Q: What surface of the target does the binder cover?

A: A patch where a helix meets neighboring loops, mixing hydrophobic and charged side chains, on an NAD(FAD)-dependent dehydrogenase from Clostridia. Every structure and outcome here is computed, not measured.

Q: The target sequence is: MGEARHLTCIVCPKGCSIEALIENGQIKEIKGNKCKRGAEYARMECMDPRRILTTTVRVYGGEAPLTSVKTDKPLPKGKIMDCMKYLNQVRLTAPVAVGDIVVENILDTGVNIIVTKKVDTAC

The starting binder, a nanobody, is: QVQLVESGGGLVQAGGSLRLSCAASGSSARLAIMGWYRQAPGKQRELVAAINSFGETNYADSVKGRFTISRGNAKNTVYLQMNSLSVEDTAVYYCAASRVEFDMSGLEEPYFQYWGQGTQVTVSS

Numbering sequentially along each chain, how do they meet?

A: Mostly through the binder's CDR3 loop. Its V100, F102 and Y111 rest against the target, while E101 and D103 form backbone hydrogen bonds. R99, D103 and E108 make salt bridges, as does E56 in CDR2.

Q: Claim: swapping Q to R at position 113 makes a better binder. Agree or disagree?

A: Disagree; it is predicted to bind worse than the start. Q113, in CDR3, only grazes target E104. Arginine might seem a good partner for that acid, but the variant has no reliable pose, so the cause is unclear.

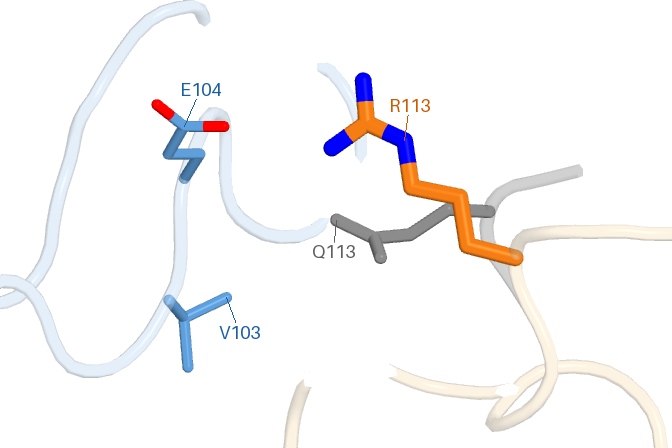
Q to R at position 113 near target V103 and E104, with the old side chain gray, the new one orange and target residues blue. Dashes in these pictures mark polar contacts in a single prediction; a bond that most other predictions lack is treated as absent in the text.

Q: How does E to N at position 101 alter the interaction?

A: The predicted interaction is enhanced, making this the best design so far. Both CDR3 residues form a backbone hydrogen bond with target R91, though asparagine gives up glutamate's packing against it. The contacts don't explain the gain.

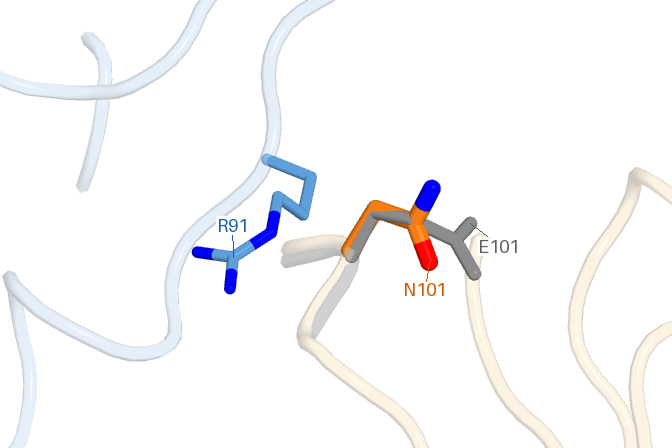
E to N at position 101, beside target R91.

Q: Tighter or looser binding after V to L at position 100?

A: Looser, by prediction, so valine stays. This CDR3 residue nestles against target V90 and V103, while the leucine variant cannot be placed with confidence. Both side chains are hydrophobic, which suggests that size or shape matters here.

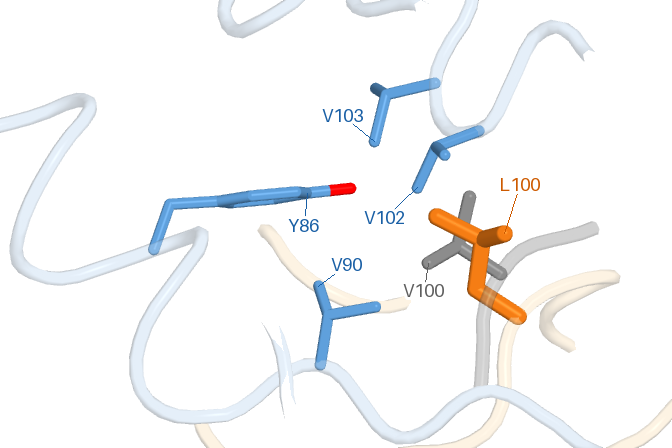
V to L at position 100, with target Y86, V90, V102 and V103.

Q: Quick sanity check on Y to L at position 111: gain, loss, or wash?

A: A large predicted loss. Y111 in CDR3 lies against Y86 and Q89 on the target helix. With leucine the pose is uncertain, perhaps because it cannot replace the ring's broad, flat face.

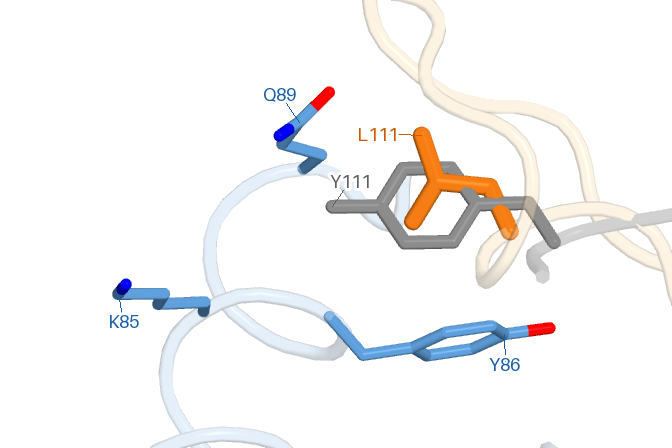
Y to L at position 111, with target K85, Y86 and Q89.

Q: Does N to S at position 101 weaken the interaction?

A: Yes, the modelled interaction weakens greatly. Asparagine bonds to target R91 through its backbone, which serine could also do, yet no dependable pose emerges. The side chain may influence the loop's shape, with asparagine suiting it better than serine or glutamate.

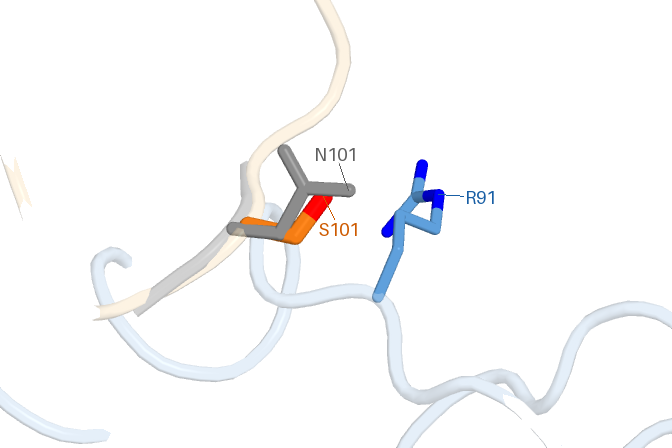
N to S at position 101, beside target R91.

Q: Claim: M to L at position 104 beats the best design so far. Agree or disagree?

A: Disagree; it is expected to bind worse. M104 in CDR3 has no consistent contact with the target, and the variant's placement is unresolved, so the contacts offer no explanation.

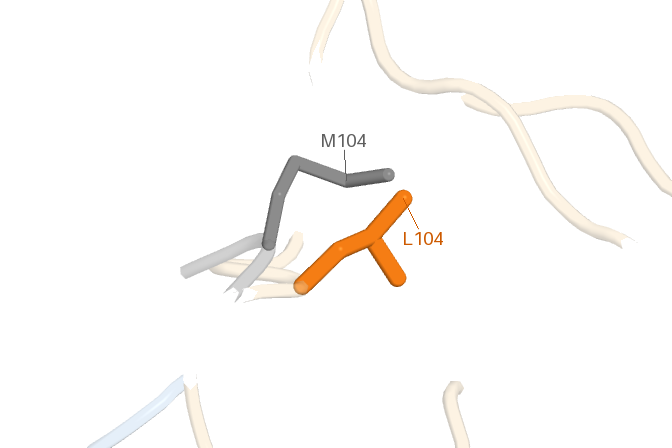
M to L at position 104, with no target residue near enough to draw.

Q: What does E to G at position 108 do to the interaction?

A: The computed interaction is diminished. E108 in CDR3 forms a salt bridge with target K85, and the glycine variant has no clear pose. Losing the charge, loosening the loop, or both could be responsible.

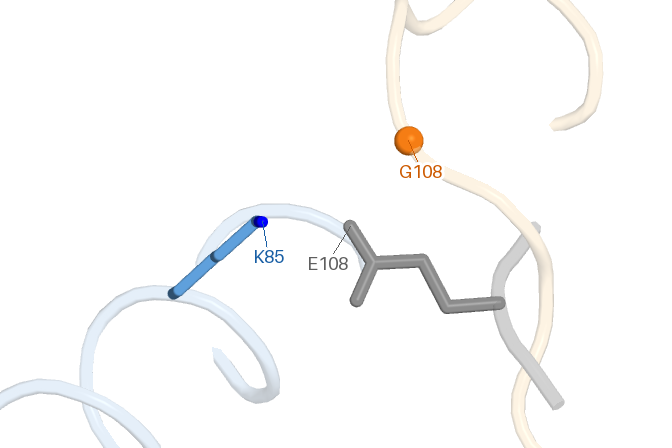
E to G at position 108, overlaid on the earlier design's pose beside target K85.

Q: Tighter or looser after F to G at position 102?

A: Far looser, in the prediction. The CDR3 phenylalanine presses against target Y86, Q89 and V90. Glycine gives no trustworthy pose, probably because it leaves nothing to cover that largely hydrophobic spot.

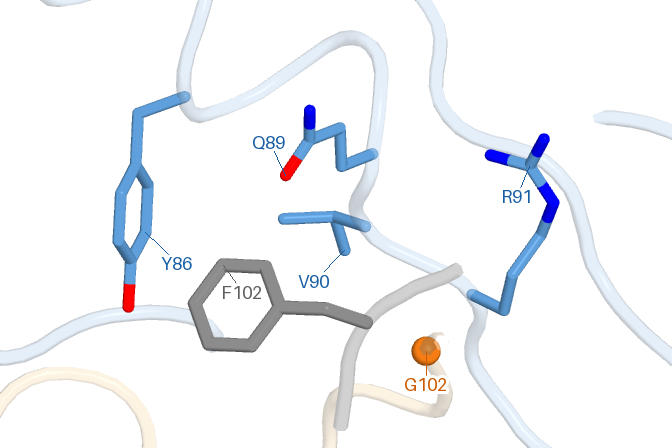
F to G at position 102, with target Y86, Q89, V90 and R91.

Q: And F to Y at position 102: gain, loss, or wash?

A: A large computed loss. Tyrosine keeps the ring that meets target Y86, Q89 and V90, yet its variant cannot be reliably positioned. The added hydroxyl may crowd the site or be buried without a partner.

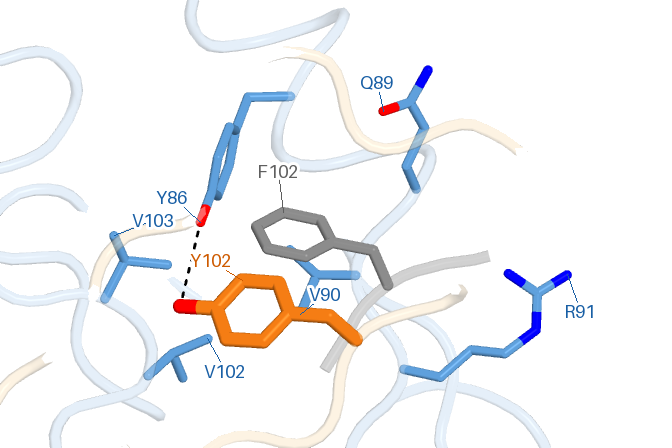
F to Y at position 102, among target Y86, Q89, V90, R91, V102 and V103.

Q: Does G to L at position 106 weaken the interaction?

A: Yes, it is predicted to weaken sharply. G106 in CDR3 only brushes target Q89, and leucine leaves the pose in doubt. The loop may need glycine's backbone freedom, or lack room for a bulky side chain.

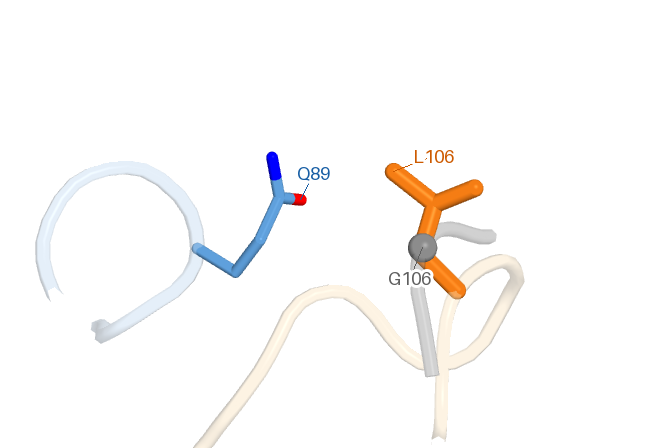
G to L at position 106, beside target Q89.

Q: Claim: A to K at position 32 makes a better binder. Agree or disagree?

A: Agree, it is predicted to bind better, and it joins N101 in the best design so far. Neither residue at this CDR1 position keeps contact with the target. Binder E108 does gain packing against target K85, so the effect may be indirect.

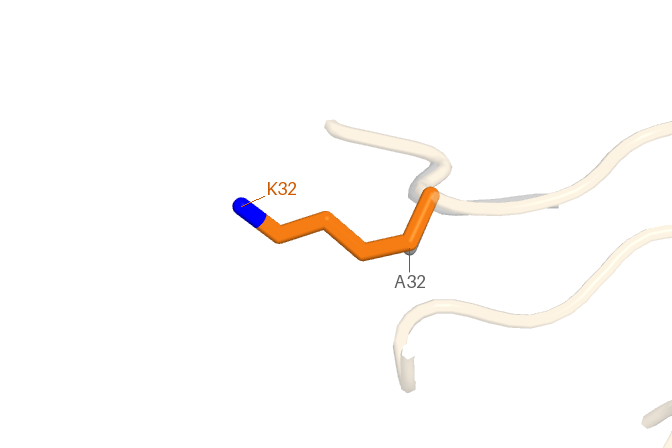
A to K at position 32, with no target residue close enough to show.

Q: How does E to L at position 108 alter the interaction?

A: The modelled interaction is greatly diminished. Glutamate now both leans on target K85 and pairs with its charge, while leucine yields no convincing pose. Together with the glycine variant, this suggests that the charge matters.

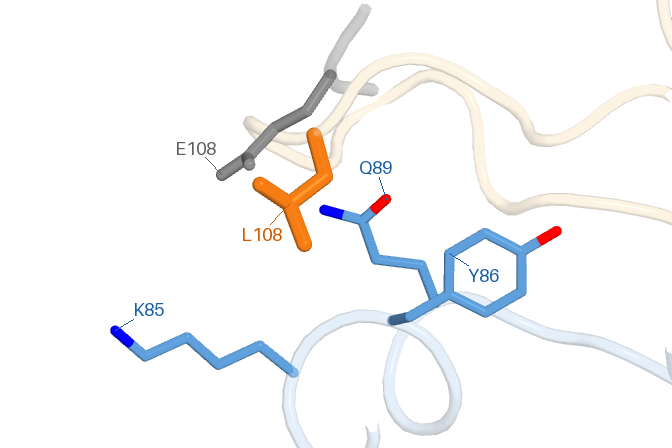
E to L at position 108, with target K85, Y86 and Q89.

Q: With K32 in the binder, tighter or looser after Y to L at position 111?

A: Again predicted to be far looser. Tyrosine still rests on target Y86 and Q89, and the leucine variant again lacks a settled pose. The ring appears useful in both backgrounds.

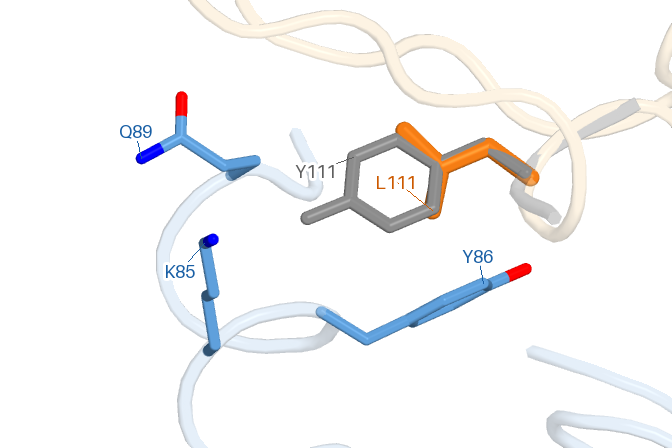
Y to L at position 111, overlaid on the earlier design's pose with target K85, Y86 and Q89.

Q: G to L at position 106 in this same background: gain, loss, or wash?

A: A large predicted loss once more. Glycine only skims target Q89, and the variant's placement stays uncertain. Loop geometry or crowding remains a plausible reason.

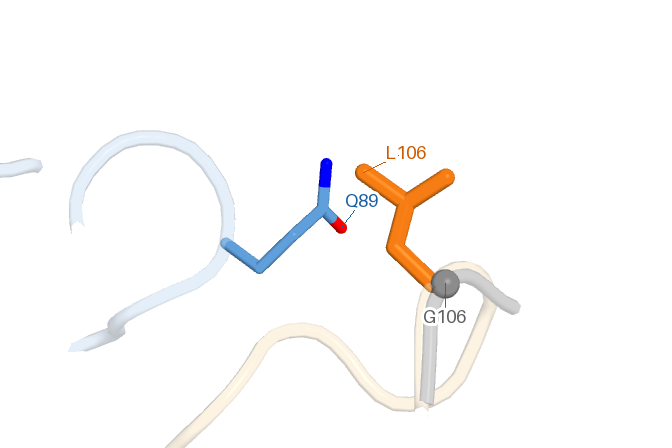
G to L at position 106, overlaid on the earlier design's pose beside target Q89.

Q: Does D to I at position 103 weaken the interaction?

A: Yes, computed binding is far weaker. D103 in CDR3 makes a backbone hydrogen bond with target Q89, and lies against target R91 in a salt bridge. Isoleucine gives no reliable pose; it cannot pair with that charge, and its branching might also disturb the backbone bond.

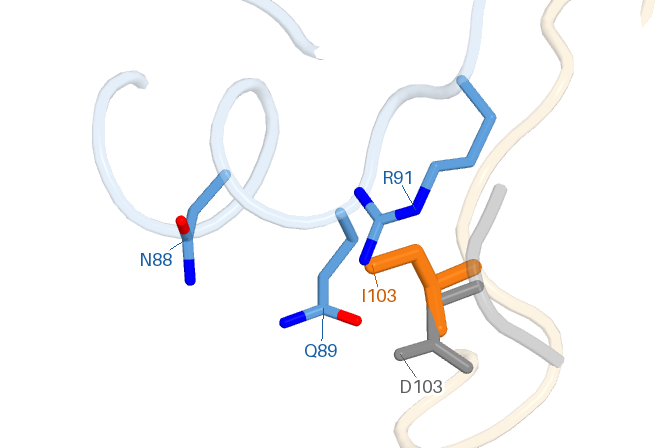
D to I at position 103, overlaid on the earlier design's pose with target N88, Q89 and R91.

Q: Claim: F to L at position 102 beats the best design so far. Agree or disagree?

A: Agree, it is predicted to bind far better, and the swap is kept. Leucine meets the same target residues, Y86, Q89 and V90, although binder E108 loses its packing on target K85, and binder Y111 its packing on target Q89. Given the glycine and tyrosine variants, the site seems to want hydrophobic bulk, with leucine perhaps fitting more easily than a rigid ring.

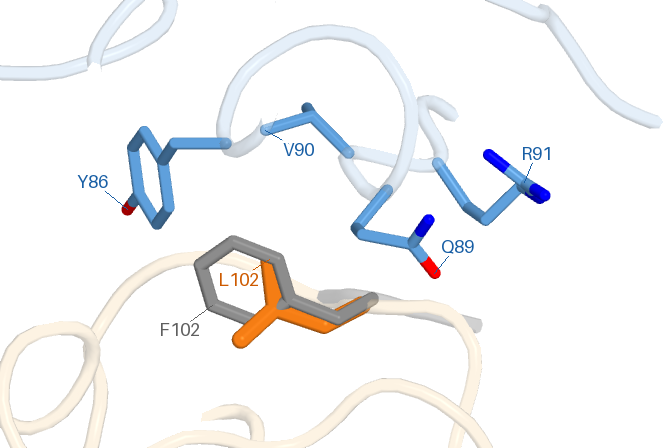
F to L at position 102, with target Y86, Q89, V90 and R91.

Q: Which design ranks highest overall?

A: The one carrying K32, N101 and L102. It is predicted to bind far better than the start, with a confidently modelled interface.

Its sequence is: QVQLVESGGGLVQAGGSLRLSCAASGSSARLKIMGWYRQAPGKQRELVAAINSFGETNYADSVKGRFTISRGNAKNTVYLQMNSLSVEDTAVYYCAASRVNLDMSGLEEPYFQYWGQGTQVTVSS

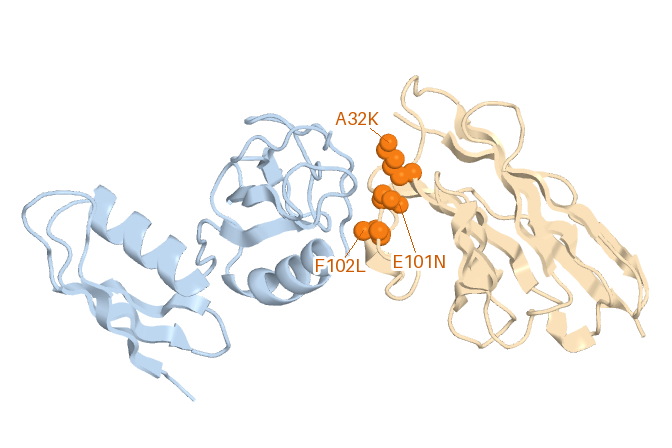
The whole final complex, with the target pale blue, the binder pale orange and side chains that differ from the start as orange spheres.

Q: What does this target want from a binder?

A: The predictions favor a CDR3 with compact hydrophobic side chains at its center: valine at 100 against target V90 and V103, and leucine at 102 against target Y86, Q89 and V90. Binder N101 and D103 add backbone hydrogen bonds to target R91 and Q89, respectively. Acids at 103 and 108 pair with target R91 and K85, and tyrosine at 111 covers target Y86 and L107. Lysine at 32, methionine at 104 and glycine at 106 are also favored, despite little or no direct contact.

The predictions argue against leucine at 100, 104, 106 or 111, serine at 101, glycine or tyrosine at 102, and trading away the acid at 103 or 108.